Designing a nanobody against ribosomal protein bL21

The target is large ribosomal subunit protein bL21 from a Candidatus Kuenenbacteria bacterium.

Target sequence: MSKIAVVRTGGKQYVVKEKDTIKAEKLNLNVGDKLDLEVLMLGEEDGSKVEVGQPVLSTKSKAKVVEQGRAKKIRVVHYKNKTRQHKVYGHRQPFTKLEIESLG

Starting nanobody: QVQLQESGGGLVQSGGSLRLSCAASRNISSLVWVGWYRQAPGNQRELVASIILYDPGLYVDSVKGRFTISRDIAENTVYLQMNSLNPEDTAVYYCKGVTARGRTSYQYWGKGTQVTVSS

Predicted structure:
Amino acid sequence: MSKIAVVRTGGKQYVVKEKDTIKAEKLNLNVGDKLDLEVLMLGEEDGSKVEVGQPVLSTKSKAKVVEQGRAKKIRVVHYKNKTRQHKVYGHRQPFTKLEIESLG
Amino acid sequence: QVQLQESGGGLVQSGGSLRLSCAASRNISSLVWVGWYRQAPGNQRELVASIILYDPGLYVDSVKGRFTISRDIAENTVYLQMNSLNPEDTAVYYCKGVTARGRTSYQYWGKGTQVTVSS
């Protein structure tokens, strides 16, 4: 069984293993920068050896910025109950891709 | 102690659906991990789906898109909705729950419920 952690960044939680990548809310960091992530839980995938913070554990997960980017466009579906044109606008949410180097 | 009891198993045709329930003797909000395992004859018991803290469910590849794990605090029950069943899903299904206090954790298993999918 693999070790897992629940980490928190940008107000969101992620279940991760070592070497996973996650797309987090944009952070003002450079590619290659390292950072600590809050750890809410450590354990194994099967629910064994679980340790839970109150709300966070004292240990930190280590991560590295591997990409700064923007998400793919979101398309809006037209509604035509009335003869009205509606423009489709692209929205690309900025993100920071992180690689998990250690769980905690 | 937490006691877990599964129900909802049975015989179903390929392509059908079943909803498994796992009733807990204590408030399931105290379970920091809940999950469903299955064991087919001659195989090891394998994890199928789990909920860790408040995150959306996690699934093994063979069931993604077909199975949904959830919990209902008011009914004190964990569910596994199984859609698009095929004969390879035939197994005894077990519920597992985990409580934790700091570094000490306690695991609880149900007795299992049989799911049989006919072709």
């Amino acid at each position: 069984m693999s070790k897992i952690a629940v980490v928190r960044t940008g107000g969101k939680q992620y279940v991760v293993k070592e070497k996973d990548t996650i797309k987090a809310e944009k952070l003002n960091l450079n590619v290659g920068d390292k950072l600590d992530l809050e750890v809410l839980m450590l354990g194994e995938e099967d629910g064994s050896k679980v340790e839970v913070g109150q709300p966070v554990l004292s240990t930190k997960s280590k991560a590295k910025v591997v990409e700064q980017g923007r998400a793919k466009k979101i398309r809006v579906v037209h509604y035509k109950n009335k003869t009205r044109q509606h423009k489709v606008y692209g929205h690309r949410q900025p993100f920071t891709k992180l690689e998990i180097e250690s769980l905690g | 102690q937490v006691q877990l009891q599964e129900s909802g198993g049975g015989l179903v045709q390929s392509g059908g659906s079943l909803r498994l329930s796992c009733a807990a003797s204590r408030n399931i909000s105290s379970l920091v991990w809940v999950g469903w395992y299955r064991q087919a004859p001659g195989n090891q018991r394998e994890l199928v789906a789990s909920i860790i803290l408040y995150d959306p469910g996690l699934y093994v590849d063979s069931v993604k898109g077909r199975f949904t794990i959830s919990r209902d605090i008011a009914e004190n029950t964990v569910y596994l909705q199984m859609n698009s069943l095929n004969p390879e899903d035939t197994a005894v299904y077990y519920c597992k729950g985990v409580t934790a206090r700091g570094r000490t954790s306690y695991q609880y298993w149900g007795k299992g419920t049989q799911v049989t999918v006919s072709s």

Residues are numbered sequentially along each chain, without an antibody numbering scheme. All structures and binding outcomes here come from computation, and none has been measured.

The starting nanobody covers two neighbouring patches. Its CDR2 residues Ile52, Leu53 and Asp55 lie against target strands bearing Val6, Val15 and Met41. CDR1 and CDR3 meet the target loop from Glu45 to Val52, where the binder's Trp33 hydrogen-bonds to the backbone of Glu45, and its Tyr37 and Lys96 to that of Asp46. Each candidate is compared with the parent, the best design so far.

1. Problem: What does R103Y do in CDR3? Solution: Predicted affinity is lower, and the parent stays. The binder's Arg103 rests against target Glu51, whereas the tyrosine candidate cannot be placed reliably on the target. A rigid aromatic ring may suit this acidic spot poorly, but that is only an inference.

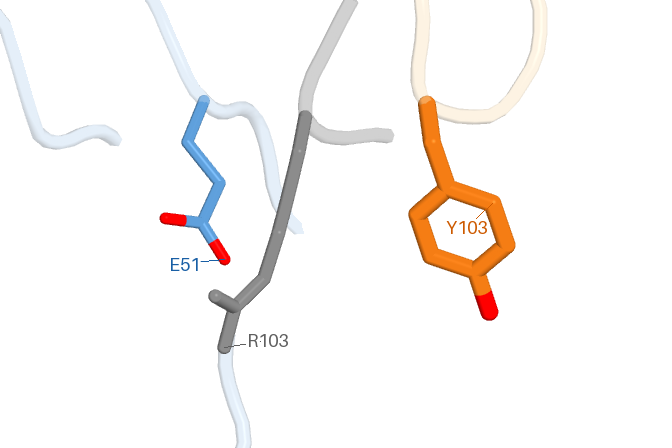
R103Y beside target Glu51, overlaid on the parent's pose, with the old side chain gray, the new one orange and target residues blue. Dashes in these pictures mark polar contacts in a single prediction; some don't hold up in repeat predictions, and the text doesn't count them.

2. Problem: How does G57T in CDR2 fare? Solution: The modelled interaction gets stronger, and G57T is carried forward. Neither glycine nor threonine makes a steady target contact here. Nearby, the binder's Pro56 gains contact with target Val15 as Asp55 loses it, and its Leu58 reaches target Glu45. Threonine restricts the backbone more than glycine does, so it may act by reshaping CDR2.

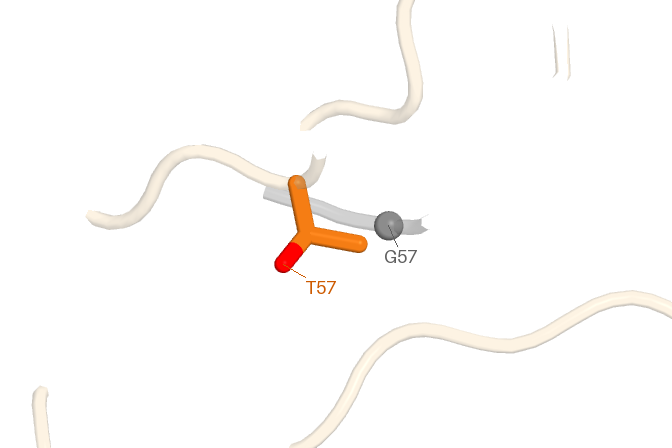
G57T, with no target residue close enough to be drawn.

3. Problem: What follows from I52L in CDR2? Solution: Predicted affinity is much higher, making this the new parent. Leucine keeps isoleucine's contacts with target Val15 and Met41 and trades Ile4 for Val6. The binder's Tyr54 now meets target Gln13 and Leu40, and Trp33 settles against Glu45. These gains come despite the binder's Tyr37 losing its hydrogen bond and Leu53 leaving Val6 and Met41. Moving the side chain's branch one carbon outward probably seats CDR2 better on the hydrophobic strands.

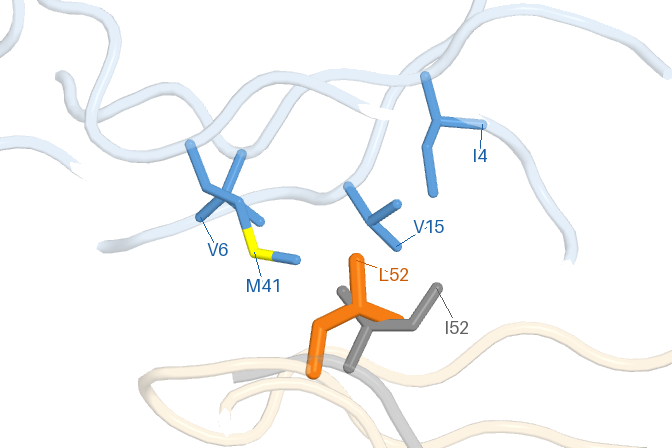
I52L among target Ile4, Val6, Val15 and Met41.

4. Problem: What is the effect of W33N in CDR1? Solution: The modelled interaction gets much weaker, so the mutation is dropped. The binder's Trp33 lies along target Glu45, Asp46 and Gly47 and hydrogen-bonds to the Glu45 backbone. With asparagine, no dependable binding mode emerges. Its amide can donate a hydrogen bond, but probably lacks the reach and flat surface of the indole.

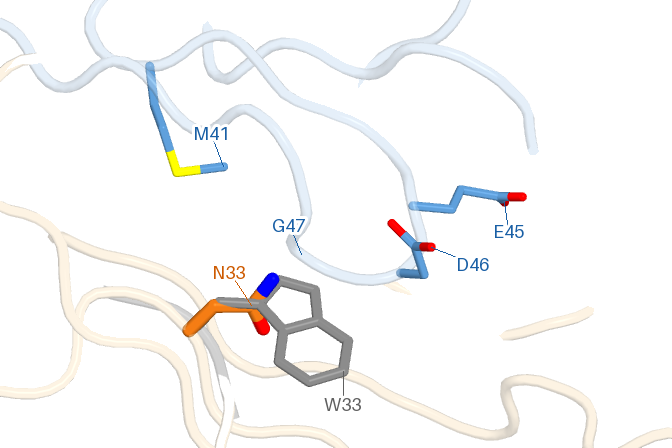
W33N near target Met41, Glu45, Asp46 and Gly47.

5. Problem: How does T57N in CDR2 compare with the parent? Solution: Predicted affinity is far lower, and threonine stays. The binder's Thr57 only grazes target Val15, yet with asparagine the placement of the nanobody becomes uncertain. So faint a contact does not explain the result. Asparagine, like glycine, lacks threonine's beta branch and may favor a different loop shape.

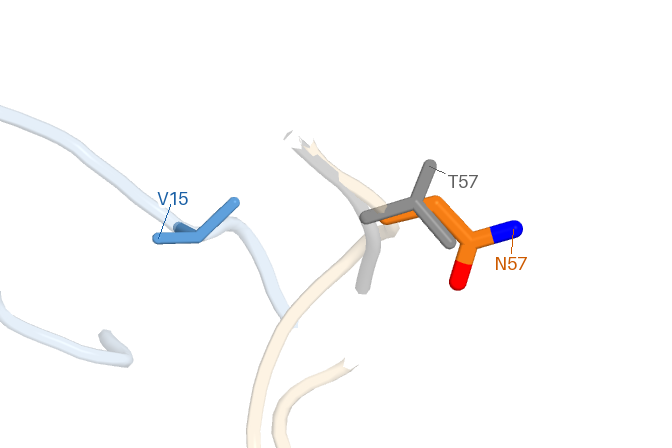
T57N near target Val15, overlaid on the parent's pose.

6. Problem: What happens with W33H in CDR1? Solution: This candidate has lower predicted affinity and is set aside. Histidine preserves the hydrogen bond to the target's Glu45 backbone and the contacts with Asp46 and Gly47, but no longer lies against Glu45. The binder's Leu47 takes up that contact, and its Tyr37 bonds to the Asp46 backbone again. A small ring seems to do part of tryptophan's job, which would explain a milder loss than with asparagine.

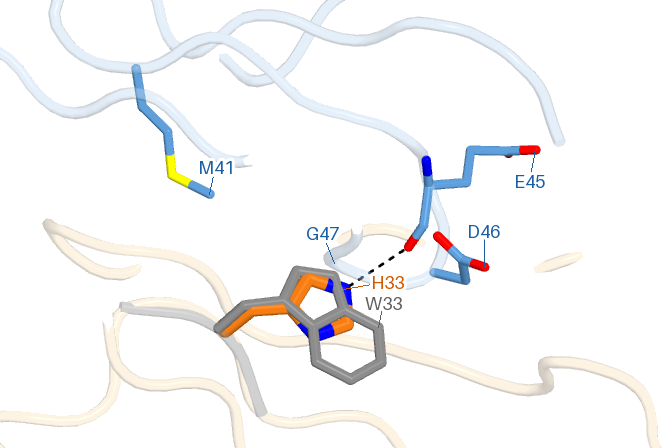
W33H with target Met41, Glu45, Asp46 and Gly47.

7. Problem: What does V32I change in CDR1? Solution: The modelled interaction becomes far weaker, and the parent is kept. The binder's Val32 touches target Val52. Isoleucine touches both Val52 and Gln54, but the nanobody sits in a different pose. The original arrangement may have no room for the extra carbon.

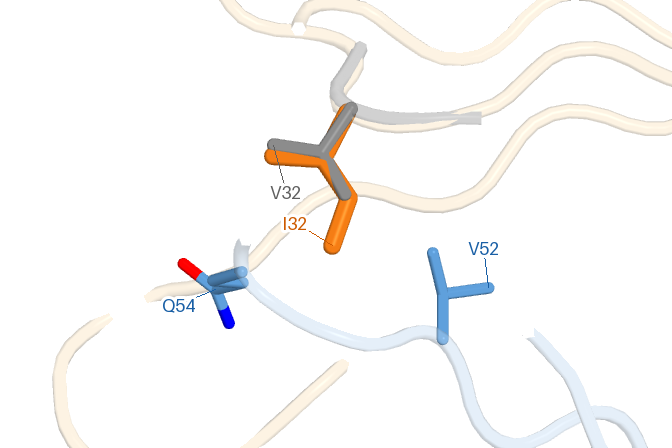
V32I with target Val52 and Gln54, the parent laid onto the new pose.

8. Problem: How does P56D in CDR2 turn out? Solution: Predicted affinity is much lower, so aspartate is not kept. The binder's Pro56 nestles against target Val6, Tyr14 and Val15. Aspartate retains only Val15 of these and adds a hydrogen bond to Gln13. Elsewhere in the binder, Leu52 loses target Val6 and Tyr37 regains its bond to the Asp46 backbone. The new bonds probably cannot repay the cost of putting a charge on a largely nonpolar patch.

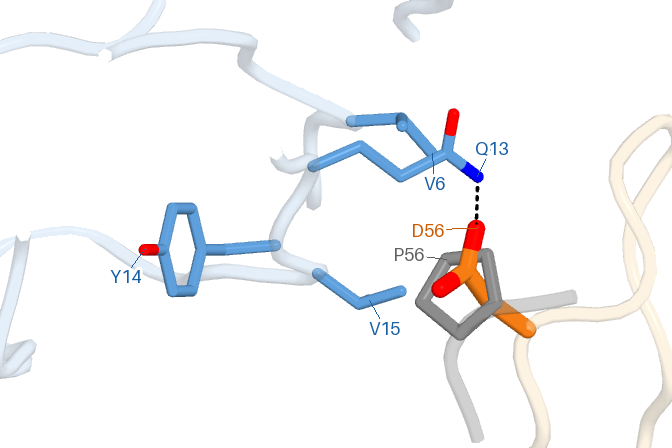
P56D beside target Val6, Gln13, Tyr14 and Val15.

9. Problem: What comes of A100Q in CDR3? Solution: The modelled interaction gets much weaker, and alanine remains. The binder's Ala100 just brushes target Val50 and Val52, and the glutamine candidate has no well-defined position on the target. A longer, polar side chain may crowd these valines.

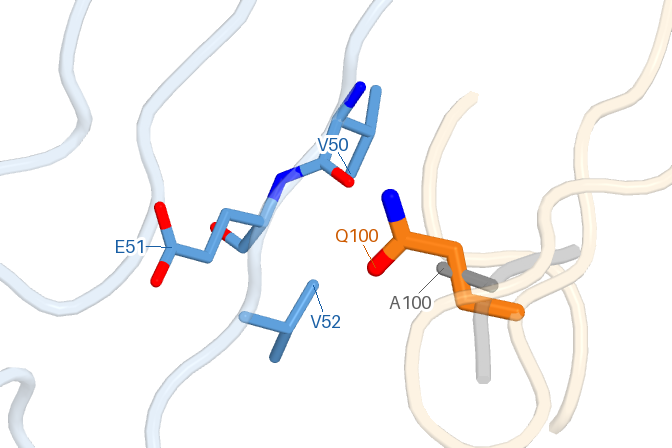
A100Q near target Val50, Glu51 and Val52, overlaid on the parent's pose.

10. Problem: What does Y54L do in CDR2? Solution: Predicted affinity ends up far lower, leaving the parent in place. The binder's Tyr54 lies against target Gln13 and Leu40, while leucine yields no trustworthy model of the complex. Tyrosine's broad ring and polar tip may suit this mixed surface in a way that a purely aliphatic chain cannot.

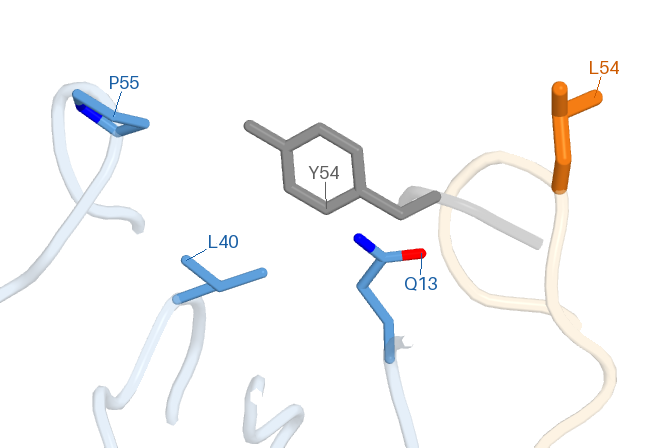
Y54L near target Gln13, Leu40 and Pro55, overlaid on the parent's pose.

11. Problem: How does Y54G fare at the same position? Solution: The modelled interaction is much weaker, and the candidate is discarded. Glycine loses tyrosine's contact with target Leu40 and only skims Gln13. The binder's Trp33 also slips off target Glu45, suggesting that the Tyr54 ring helps steady the interface beyond its own neighbours.

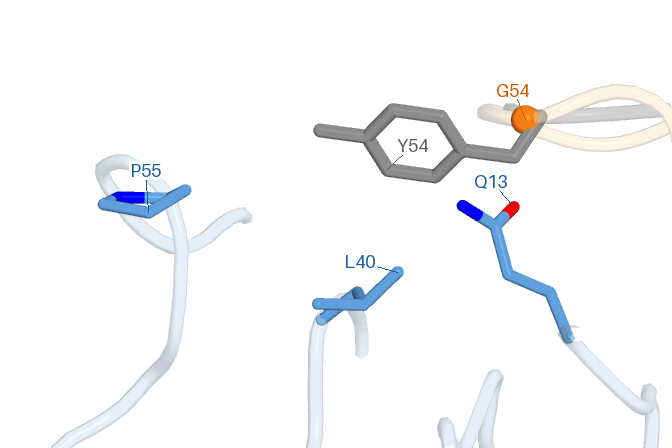
Y54G with target Gln13, Leu40 and Pro55.

12. Problem: What is the result of L58W in CDR2? Solution: Predicted affinity is far lower, so leucine stays. In this parent, the binder's Leu58 sits against target Ile4 and Val15. Tryptophan leaves both and makes only a glancing contact with Glu45. The indole is presumably too bulky for leucine's place on the strands.

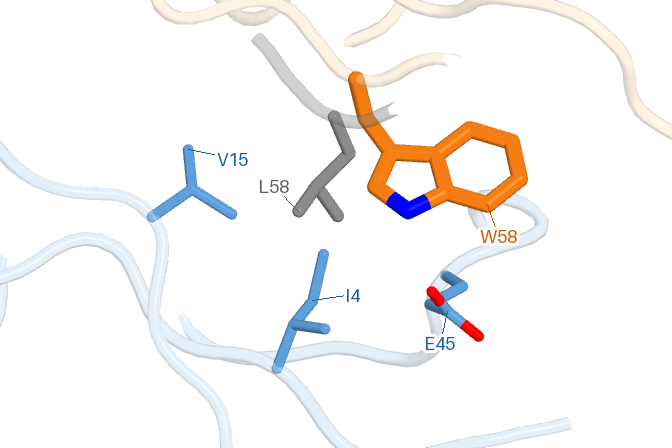
L58W with target Ile4, Val15 and Glu45.

13. Problem: What happens with V98F in CDR3? Solution: The modelled interaction gets far weaker, and the mutation is left behind. The binder's Val98 rests on target Gly47, but the phenylalanine candidate finds no reliable fit. Glycine lets a partner come close to the backbone, so a large ring here may push the chains apart.

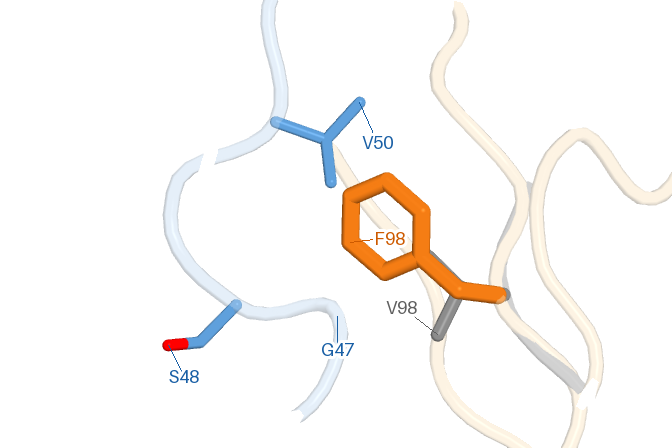
V98F near target Gly47, Ser48 and Val50, overlaid on the parent's pose.

14. Problem: How does Y54I in CDR2 compare? Solution: Predicted affinity is much lower, and tyrosine is retained. With isoleucine replacing the ring that meets target Gln13 and Leu40, the binding mode is uncertain. Together with the leucine result, this suggests that hydrophobicity alone is not enough at position 54.

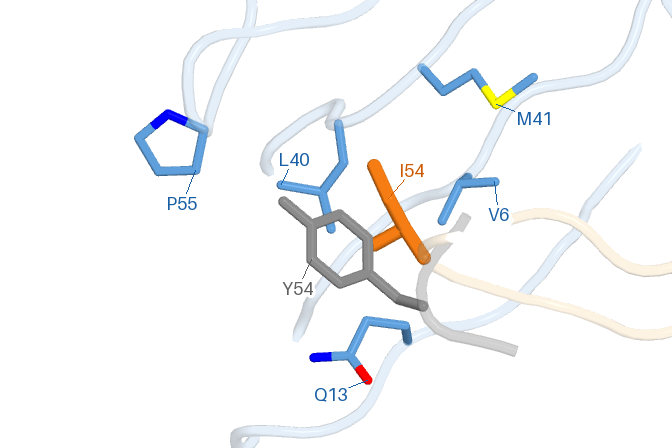
Y54I near target Val6, Gln13, Leu40, Met41 and Pro55, overlaid on the parent's pose.

15. Problem: What follows from S105L in CDR3? Solution: A much weaker modelled interaction leaves the parent unchanged. The binder's Ser105 lightly touches target Gly47, Lys49 and Val50, and with leucine the nanobody cannot be positioned with confidence. Those light contacts may mark a narrow gap that only a small residue fits.

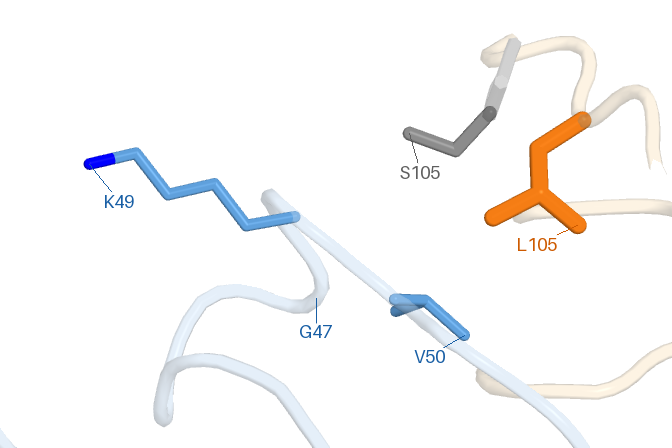
S105L near target Gly47, Lys49 and Val50, overlaid on the parent's pose.

16. Problem: What does P56L do in CDR2? Solution: Predicted affinity is higher, and this candidate becomes the parent. Leucine keeps proline's contacts with target Val6, Tyr14 and Val15 and extends to Gln13. The binder's Trp33 and Leu53 both gain target Met41, and its Tyr37 bonds to the Asp46 backbone, although Leu52 loses Val6. Leucine probably covers the patch more fully than proline, without the charge that aspartate brings.

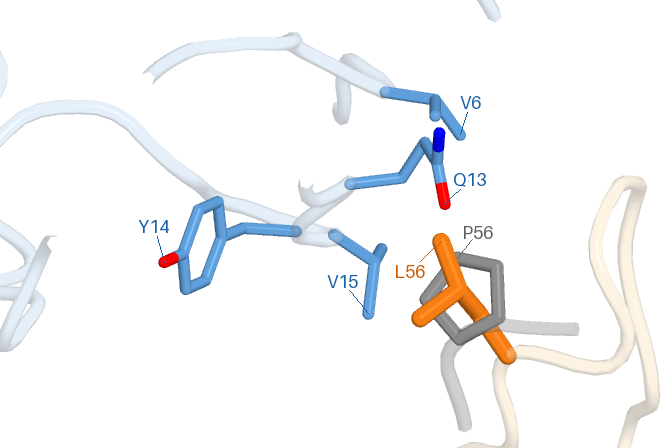
P56L beside target Val6, Gln13, Tyr14 and Val15.

17. Problem: How does Y54G fare with Leu56 in place? Solution: The modelled interaction gets weaker, so Tyr54 stays. In this parent it meets target Val6, Gln13 and Leu40, whereas glycine keeps just a faint touch on Gln13. The binder's Leu53 picks up Leu40, which may be why the loss is milder than in the earlier parent.

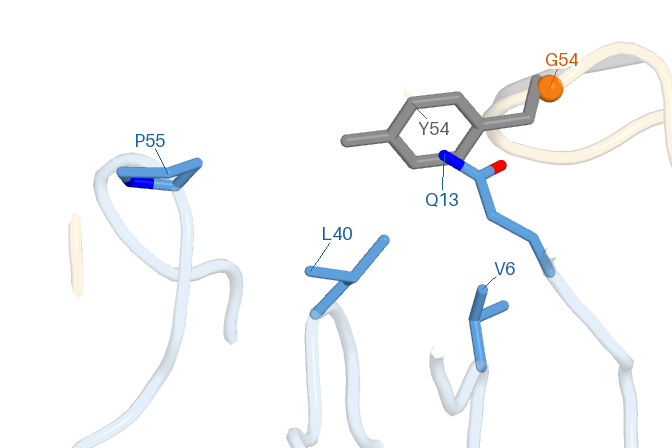
Y54G with target Val6, Gln13, Leu40 and Pro55.

18. Problem: What is the effect of L56W in CDR2? Solution: Predicted affinity is far lower, and leucine is kept. Tryptophan holds on to target Gln13 and Val15 but loses leucine's contacts with Val6 and Tyr14. The binder's Tyr54 leaves Gln13, and the backbone hydrogen bond between binder Gly102 and target Val52 disappears. An oversized side chain here seems to disturb the fit as far away as CDR3.

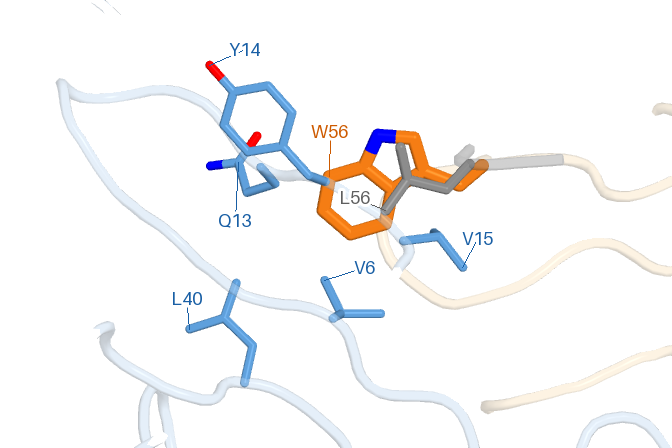
L56W with target Val6, Gln13, Tyr14, Val15 and Leu40.

19. Problem: What comes of R103S in CDR3? Solution: Predicted affinity is about the same, and the parent stands. The binder's Arg103 touches target Glu51 and forms a salt bridge with it, while serine keeps the contact without the charge pairing. The bridge apparently adds little, so the earlier loss with tyrosine may reflect the ring more than the missing charge.

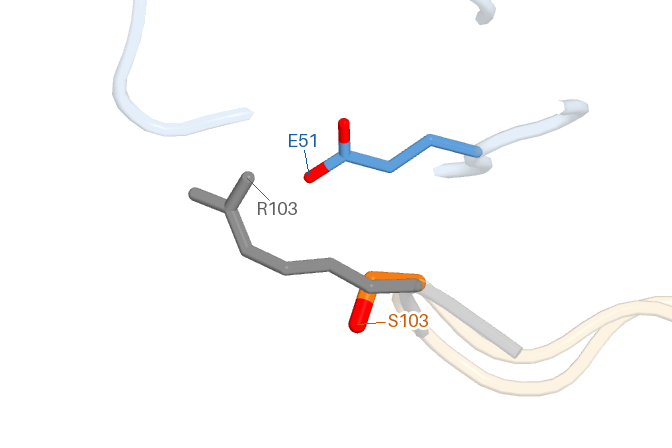
R103S beside target Glu51.

The best design overall is I52L+P56L+G57T, with all its mutations in CDR2. Its predicted affinity is much higher than the starting nanobody's, and its interface is modelled with confidence.

Final sequence: QVQLQESGGGLVQSGGSLRLSCAASRNISSLVWVGWYRQAPGNQRELVASILLYDLTLYVDSVKGRFTISRDIAENTVYLQMNSLNPEDTAVYYCKGVTARGRTSYQYWGKGTQVTVSS

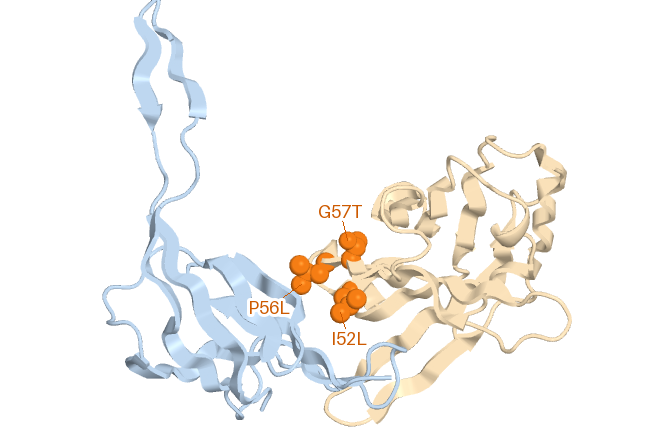
The final complex, with the target pale blue, the binder pale orange and the side chains that differ from the start as orange spheres.

On the target's strand patch of Val6, Gln13, Tyr14, Val15, Leu40 and Met41, the predictions favor medium-sized nonpolar side chains, with leucine at binder positions 52, 56 and 58. Tyrosine is preferred at 54, and threonine at 57, where it probably shapes the loop. They disfavor aspartate at 56, tryptophan at 56 or 58, asparagine at 57, and glycine, leucine or isoleucine at 54.

Along the target's Glu45 to Val52 loop, the modelled hydrogen bonds go to the backbone, from the binder's Trp33, Tyr37, Lys96 and Gly102. Here the predictions favor the full tryptophan ring at 33 and compact residues around it: Val32, Val98, Ala100 and Ser105, each of which fares better than the larger replacement tried. Position 103 accepts arginine or serine, with tyrosine disfavored. Overall, the predictions favor a close fit to the strands and the loop backbone over added bulk or charge pairing.